# Tuning a nanobody against the helical surface of SurA

The nanobody covered a mostly helical surface of the bacterial chaperone SurA, where leucines, alanines and glycines lay among charged and polar side chains. All structures, and every gain or loss in binding, came from computation, with no experimental check.

SurA sequence: MPAPRARRKAPLWLACGLLPAALGIALGSGVTAHAAPPPPAPAVEEGRVVDRVVAVIEGQVLTQSELEMEARVALIQRGAVQAAALPLDEQTLRGALELSINQRLQVLSADRLQAFPAEPAEVEARLDAVRARLGGEVALQRFLDRHGVDRDALEAVLARGLRAERILDSRVRLKAQVSEAEVRHHYDAHRDLYPGEFDQAARTAIREELVRARYGELAAQALAEVRRSAQVRRVAPFAREARR

Starting nanobody: EVQLVESGGGLVQAGGSLRLFCAASGFTLRDAQVAWLRQAPGKRREWVAYIESTKFIIYADSVRDRFTISRDNAKNTVSLQMNSLKPEDTAIYFCAANRRHNGLGIPDPEKFDHWGQGTQVTVSS

This is the structural model for those sequences.
Amino acid sequence: MPAPRARRKAPLWLACGLLPAALGIALGSGVTAHAAPPPPAPAVEEGRVVDRVVAVIEGQVLTQSELEMEARVALIQRGAVQAAALPLDEQTLRGALELSINQRLQVLSADRLQAFPAEPAEVEARLDAVRARLGGEVALQRFLDRHGVDRDALEAVLARGLRAERILDSRVRLKAQVSEAEVRHHYDAHRDLYPGEFDQAARTAIREELVRARYGELAAQALAEVRRSAQVRRVAPFAREARR
Amino acid sequence: EVQLVESGGGLVQAGGSLRLFCAASGFTLRDAQVAWLRQAPGKRREWVAYIESTKFIIYADSVRDRFTISRDNAKNTVSLQMNSLKPEDTAIYFCAANRRHNGLGIPDPEKFDHWGQGTQVTVSS
Repeated sequence: MPAPRARRKAPLWLACGLLPAALGIALGSGVTAHAAPPPPAPAVEEGRVVDRVVAVIEGQVLTQSELEMEARVALIQRGAVQAAALPLDEQTLRGALELSINQRLQVLSADRLQAFPAEPAEVEARLDAVRARLGGEVALQRFLDRHGVDRDALEAVLARGLRAERILDSRVRLKAQVSEAEVRHHYDAHRDLYPGEFDQAARTAIREELVRARYGELAAQALAEVRRSAQVRRVAPFAREARR
Repeated sequence: EVQLVESGGGLVQAGGSLRLFCAASGFTLRDAQVAWLRQAPGKRREWVAYIESTKFIIYADSVRDRFTISRDNAKNTVSLQMNSLKPEDTAIYFCAANRRHNGLGIPDPEKFDHWGQGTQVTVSS
């Protein structure tokens, strides 16, 4: 394994704060734990080994149980630990489906290039973060047991997200860079926001803001381009519902 | 220039409803992480509702089942429908956003790039 981690841009690009404290406060409020419109789980009996197809993404089947695991992981990664323990409603599943489609389409691109493997140390770091958000190893094991998720499946979800991020980053990072002229122009055009001198601190802050904005626009464009040409068949009823 | 402007606040009786709007100019909310936060007098600012480009939505436990966040891409707005209001919902409500969300990265919701000025919601008993 070459480098211990790929921390080049991800920490900088994600420096816009995680709200675990705010979610923690909300989770401690003691309100009703159940969402009003949960996914139908009316006593799906134990021992029924039936999983349904939610979508087919470039010929790859995504099942209900896979999507639910991905949704719970996404909730935990965003600090919504208590929501991840509750029944998942259709709105949450629809949002998770969009994330899953984006990730799977990016991973298919990485597979075609035979590139961007998920490094074990990076997957472990993601797992450590999930464990920490859940409250430690005992809490992690309790979560896995409660939702019928084995550790290998969790690691596969984390690895897929890592790969999707790396291939997208590889397409966008260089294009998102800005010139010193662009930084200077921004400073000159927005002197009311930058009343001080055009010093090194101002240049760095402006560059980071401009690069962040350009990266987001380019990444959104890249995902939209891939989706326009992708074969995605939405099978489950909730997956076919268009959001207005 | 990037701006967020909240509207729809006001005075309402307990049990009533209000709808808040957050309008953006200078960027599209379709590609953004958007949150509603609130701050009651003498309290810390707390997180209320969150939506991102994948339509992934999260609510604080205290408002779940009563509040609904939604996005209108045609109007470039995010709204917060607040039902069954309680006196403890009294606060200044802020809209906040990060314009750069790509739908894959893990967001850092502790920091937002852009904030509105806030709109007052007062729930009388």

Numbering runs sequentially along each chain, without an antibody scheme. Each mutant was made from the best nanobody so far, called the reference, and compared with it.

## 1. p.Phe112Met

Phe112, in CDR3, had no lasting contact with SurA. Scoring the mutation suggested far poorer binding, and it was dropped. The mutant could not be placed confidently, so contacts offered no explanation, though the aromatic ring may have supported the loop from within.

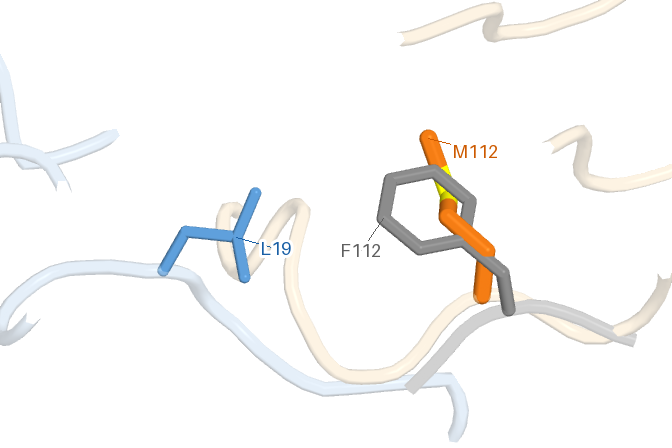
p.Phe112Met overlaid on the reference pose near SurA Leu19, with the old side chain gray, the new one orange and the target blue. Dashes in these pictures mark polar contacts in a single prediction; some don't hold up in repeat predictions, and the text doesn't count them.

## 2. p.Glu52Gln

Glu52, in CDR2, lay against SurA Arg78 and formed a salt bridge with it. By the model's reckoning, the mutant was a far weaker binder, so Glu52 stayed. No reliable pose emerged. Glutamine has nearly the shape of glutamate, which pointed to the negative charge as the important feature.

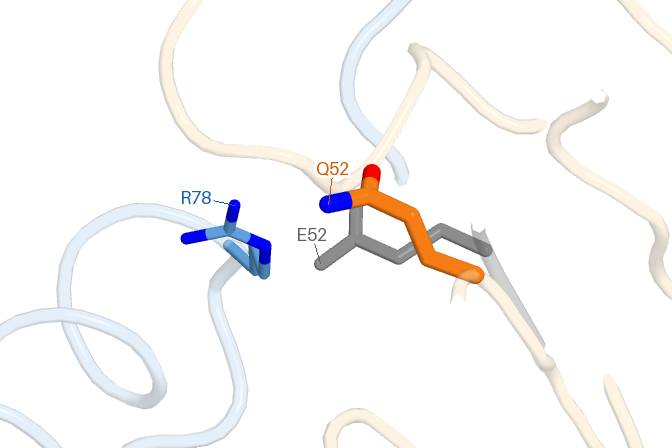
p.Glu52Gln overlaid on the reference pose beside SurA Arg78.

## 3. p.Asp108Leu

Asp108, in CDR3, made no consistent target contact. The mutant looked like a worse binder in the prediction and was set aside. Its placement was uncertain, leaving the cause unexplained.

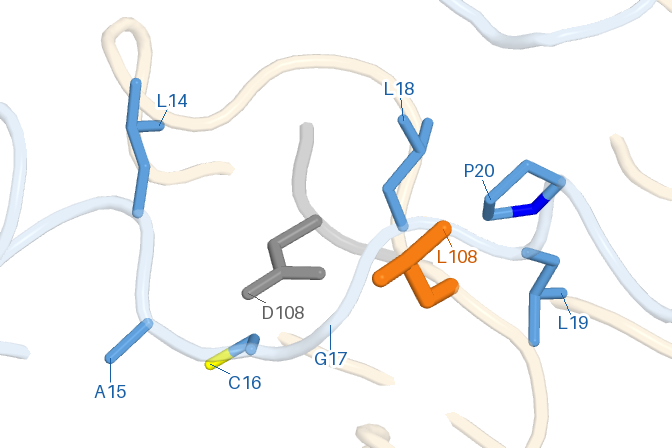
p.Asp108Leu overlaid on the reference pose near SurA Leu14 through Pro20.

## 4. p.Pro107Tyr

Pro107, in CDR3, rested on SurA Arg78. With tyrosine there, the nanobody was predicted to bind about as before, and the reference stood. In a shifted pose, Tyr107 met SurA Gln77, while the backbones of binder Gly103 and Leu104 hydrogen-bonded to SurA Asn102 and Gln103, respectively. Gains and losses may have cancelled.

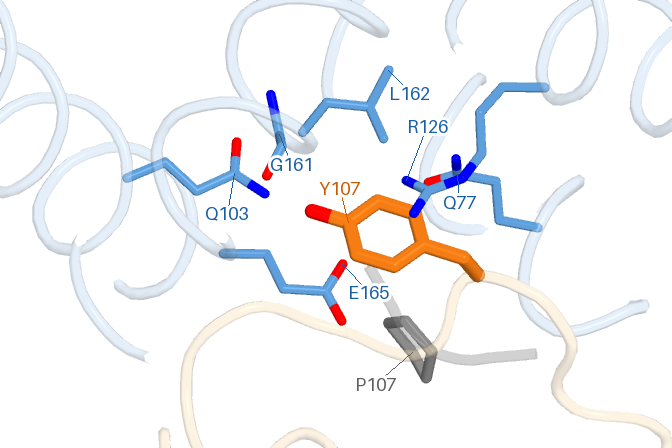
p.Pro107Tyr near SurA Gln77, Gln103 and Arg126, with the reference overlaid on the new pose.

## 5. p.Arg100Tyr/p.His101Tyr

In CDR3, Arg100 only grazed SurA Arg212, and His101 had no regular partner. Scoring the pair suggested better binding, and this mutant became the reference.

The pose moved, putting Tyr100 against SurA Ala213 and Gly216. Tyr101 hydrogen-bonded to SurA Arg78, and the binder's Gly103 backbone to SurA Asn102. Small residues leave room on a helix for an aromatic ring, and removing a positive charge near SurA Arg212 may also have helped. Neither mutation was tested alone.

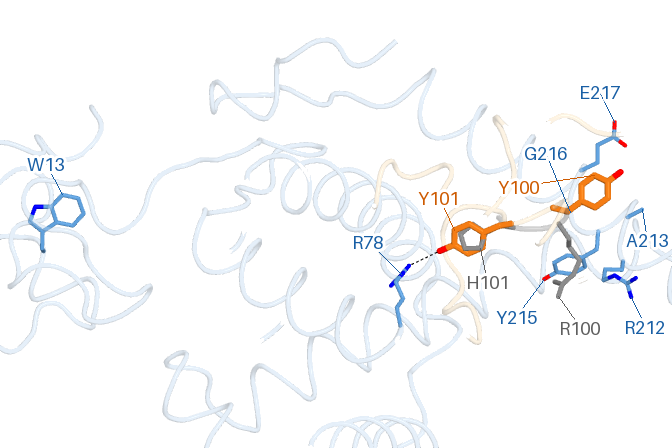
p.Arg100Tyr/p.His101Tyr with SurA Arg78, Arg212, Ala213 and Gly216.

## 6. p.Asp31Leu

Asp31, in CDR1, had touched SurA Ala220 at the start but had no stable contact in the current reference. The model rated the mutant a stronger binder, making it the new reference.

Leu31 leaned on SurA Glu217, which also gained a salt bridge from binder Arg30. Binder Tyr100 hydrogen-bonded to SurA Glu209, although the Gly103 backbone bond was lost. Removing an acid near SurA Glu217 plausibly let CDR1 settle closer.

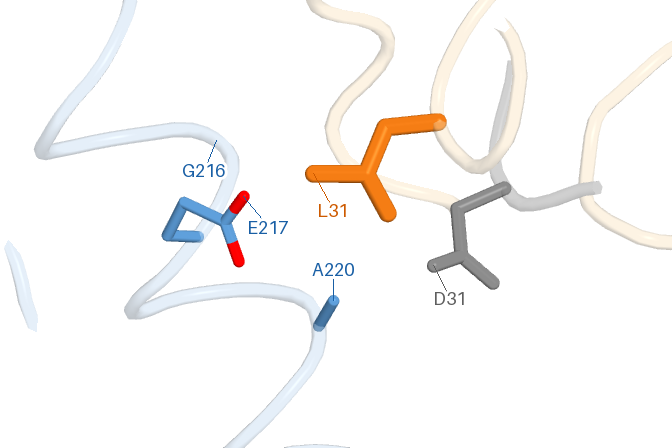
p.Asp31Leu with SurA Gly216, Glu217 and Ala220.

## 7. p.Arg30Ser

Arg30, in CDR1, held that salt bridge to SurA Glu217. The modelled mutant looked like a worse binder and was not kept. Ser30 found no steady partner, and as the pose shifted, Leu31 also left SurA Glu217. Serine was probably too short, besides lacking the charge, to hold CDR1 there.

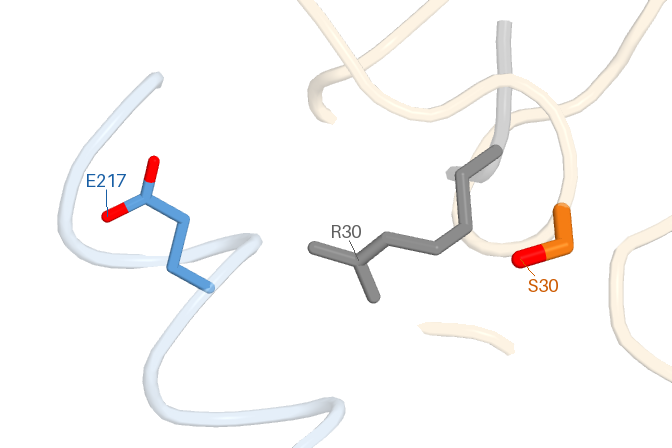
p.Arg30Ser beside SurA Glu217.

## 8. p.Ile106Gly

Ile106, in CDR3, sat against SurA Gln77 and Arg126. With that side chain removed, the nanobody was expected to bind much as before, so the reference was unchanged.

Gly106 just brushed SurA Arg78. The altered pose cost Tyr100 and Tyr101 their hydrogen bonds, but brought binder Thr54 and Phe56 onto SurA Leu99, and binder Arg64 onto SurA Leu86. This extra packing may have compensated.

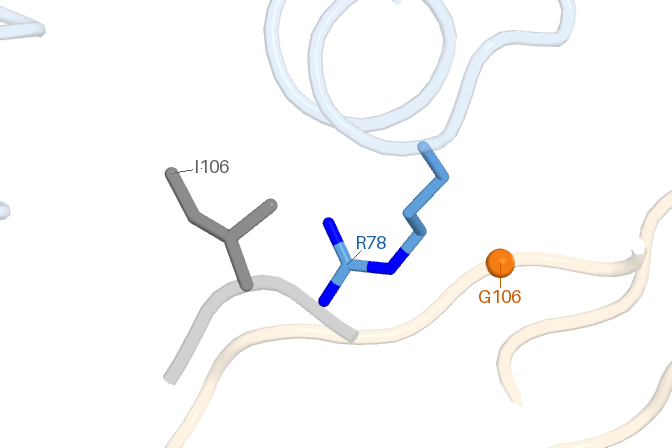
p.Ile106Gly near SurA Arg78, with the reference overlaid on the new pose.

## 9. p.Tyr50Trp

Tyr50, in CDR2, made only glancing contact with SurA Arg78. Scoring suggested poorer binding, and tyrosine was retained. Trp50 had no persistent target contact. Binder Asp61 reached SurA Gln82, but Arg30 and Leu31 both lost SurA Glu217, so the bulkier ring may have acted indirectly.

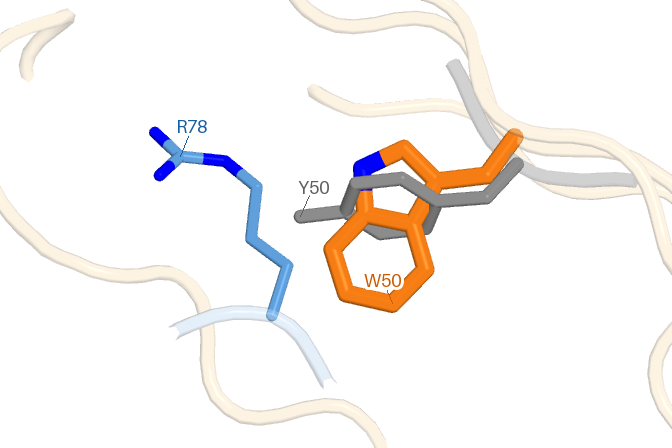
p.Tyr50Trp beside SurA Arg78.

## 10. p.Tyr100Ile/p.Asn102Met

Tyr100 hydrogen-bonded to SurA Glu209 and lay across Arg212 and Ala213, while the nanobody's own Asn102, also in CDR3, contacted SurA Tyr215. By the model's reckoning, this was a much weaker binder, and both mutations were discarded.

In the changed pose, Ile100 kept only SurA Arg212 and Met102 had no firm contact. SurA Arg78 lost its packing with binder Glu52 and its hydrogen bond with Tyr101. Losing the tyrosine's ring and hydroxyl was a plausible cause, but the methionine could have contributed.

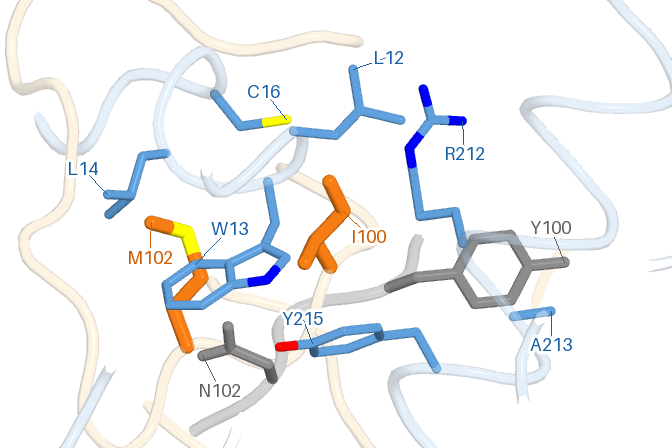
p.Tyr100Ile/p.Asn102Met with SurA Arg212, Ala213 and Tyr215.

## 11. p.Asn102Thr

Here binder Asn102, resting against SurA Tyr215, was changed alone. The mutant looked like a better binder in the prediction and took over as the reference.

Thr102 hardly reached SurA Tyr215, but the pose shifted and binder Tyr101 traded its hydrogen bond to SurA Arg78 for packing against Gly216, Ala219 and Ala220. Binder Arg99 lost a salt bridge to SurA Glu209. The short, branched threonine may have shaped the loop so that the neighboring ring could cover those small helix residues.

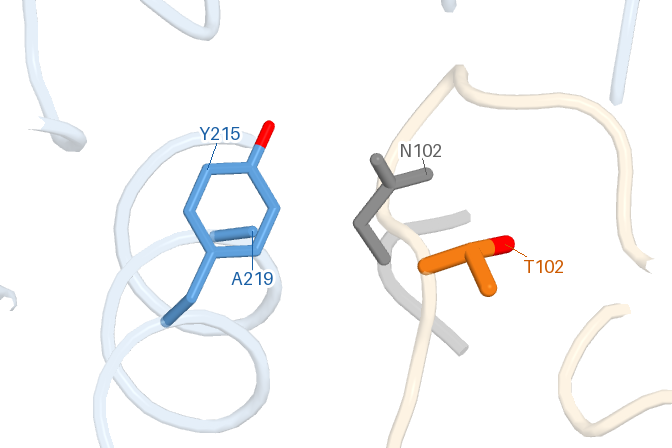
p.Asn102Thr with SurA Tyr215 and Ala219.

## 12. p.Gly103Leu

Gly103, in CDR3, lightly touched SurA Leu168, Tyr215 and Ala219. With leucine in place, the nanobody was predicted to bind far more loosely, so glycine stayed.

Leu103 lay on SurA Ala219, Ala220 and Leu223 in a shifted pose, while binder Tyr101 lost the latter two. The new side chain apparently competed for a patch that was already occupied, and the loop may also have needed glycine's flexibility.

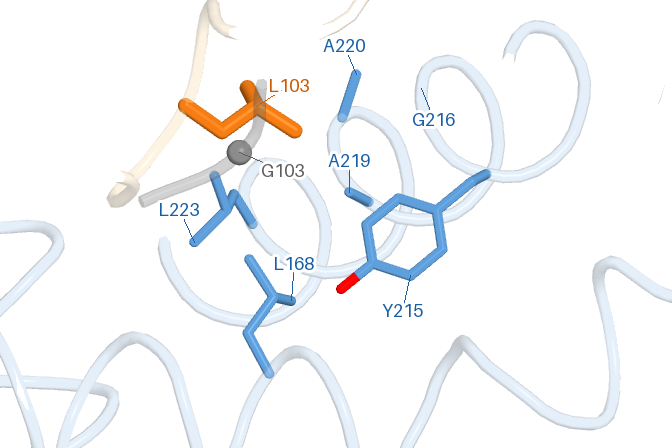
p.Gly103Leu with SurA Leu168, Tyr215, Ala219, Ala220 and Leu223.

## 13. p.Ile58Ala

Ile58, in CDR2, nestled against SurA Leu75, Arg78 and Ala80. Scoring the truncation suggested poorer binding, and it was dropped. Ala58 reached only SurA Arg78, the pose moved, and binder Arg30 and Leu31 came away from SurA Glu217. A methyl group was probably too small to cover this largely nonpolar patch.

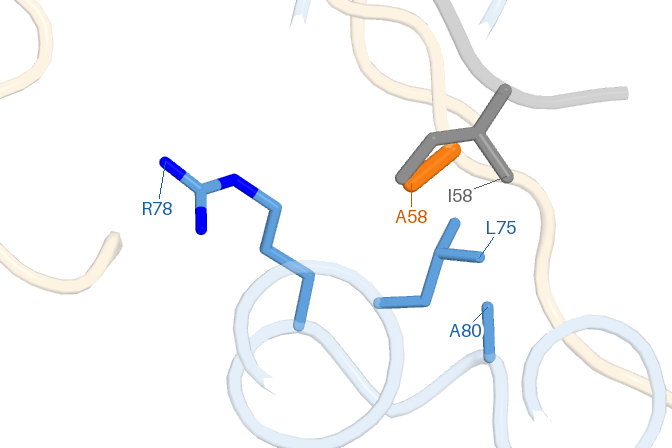
p.Ile58Ala with SurA Leu75, Arg78 and Ala80.

## 14. p.Tyr100Asp/p.Ile106Thr

Tyr100 covered SurA Glu209, Arg212 and Ala213, hydrogen-bonding to the glutamate, while Ile106 touched SurA Gln77 and Arg126. The model judged the mutant a weaker binder, and the reference held.

Asp100 formed a salt bridge with SurA Arg212, and Thr106 a hydrogen bond with SurA Arg126. However, the new pose took binder Tyr101 off SurA Gly216, Ala219 and Ala220. The polar gains seemingly did not repay the lost packing, though the two mutations' effects could not be separated.

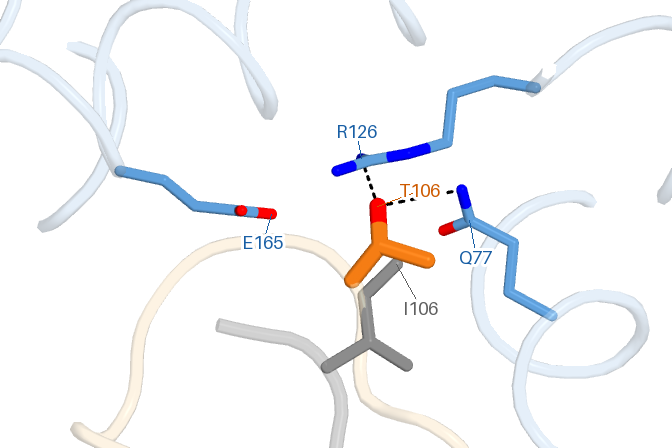
The p.Ile106Thr mutation with SurA Gln77, Arg126 and Glu165.

## 15. p.Asp113Gln

Asp113, in CDR3, formed a salt bridge with SurA Arg212. The modelled mutant looked like a far worse binder and was not adopted. Gln113 merely skimmed that arginine, and binder Tyr101 lost SurA Leu223 as the pose shifted. As at binder position 52, the charge pairing probably mattered.

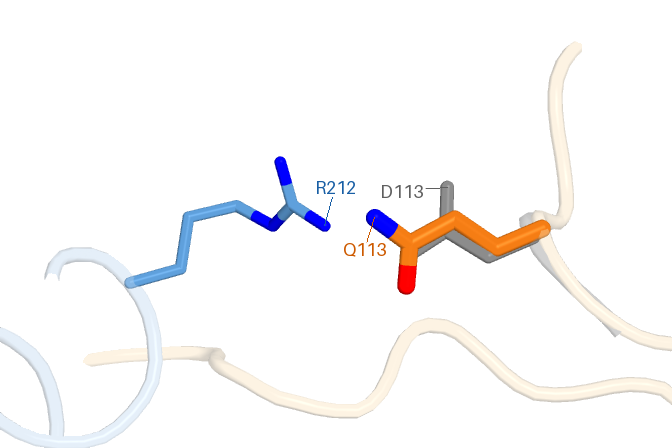
p.Asp113Gln beside SurA Arg212, with the reference overlaid on the new pose.

## The final design and what SurA wants

The best design was mutant 11, carrying p.Asp31Leu/p.Arg100Tyr/p.His101Tyr/p.Asn102Thr. It was predicted to bind far better than the start, with a confidently modelled interface.

Final nanobody: EVQLVESGGGLVQAGGSLRLFCAASGFTLRLAQVAWLRQAPGKRREWVAYIESTKFIIYADSVRDRFTISRDNAKNTVSLQMNSLKPEDTAIYFCAANRYYTGLGIPDPEKFDHWGQGTQVTVSS

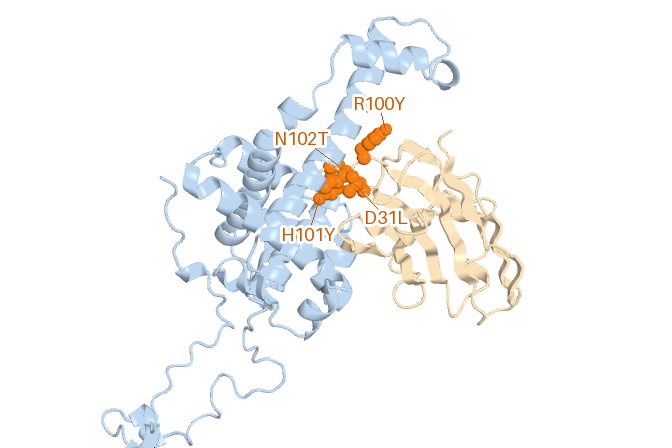
The final complex, with SurA pale blue, the nanobody pale orange and side chains differing from the start as orange spheres.

The predictions favored complementary charges: binder Glu52 facing SurA Arg78, Asp113 facing SurA Arg212, and Arg30 facing SurA Glu217. They also favored Leu31 over an acid beside that glutamate.

For packing, the preferred design placed binder Phe56 and Ile58 around SurA Leu75 and Arg78, and binder Leu104 among SurA Gln103, Ala164 and Leu168, although only Ile58 was probed by mutation. Binder Tyr100 and Tyr101 laid aromatic rings along SurA from Glu209 to Leu223, followed in the loop by compact Thr102 and Gly103. Binder positions 106 and 107 each tolerated a drastic substitution.

The predictions argued against neutralizing the paired charges, shrinking Ile58, or adding bulk at binder positions 50 and 103. They also favored keeping binder Asp108 and Phe112, so a residue without a target contact should not be assumed free to change.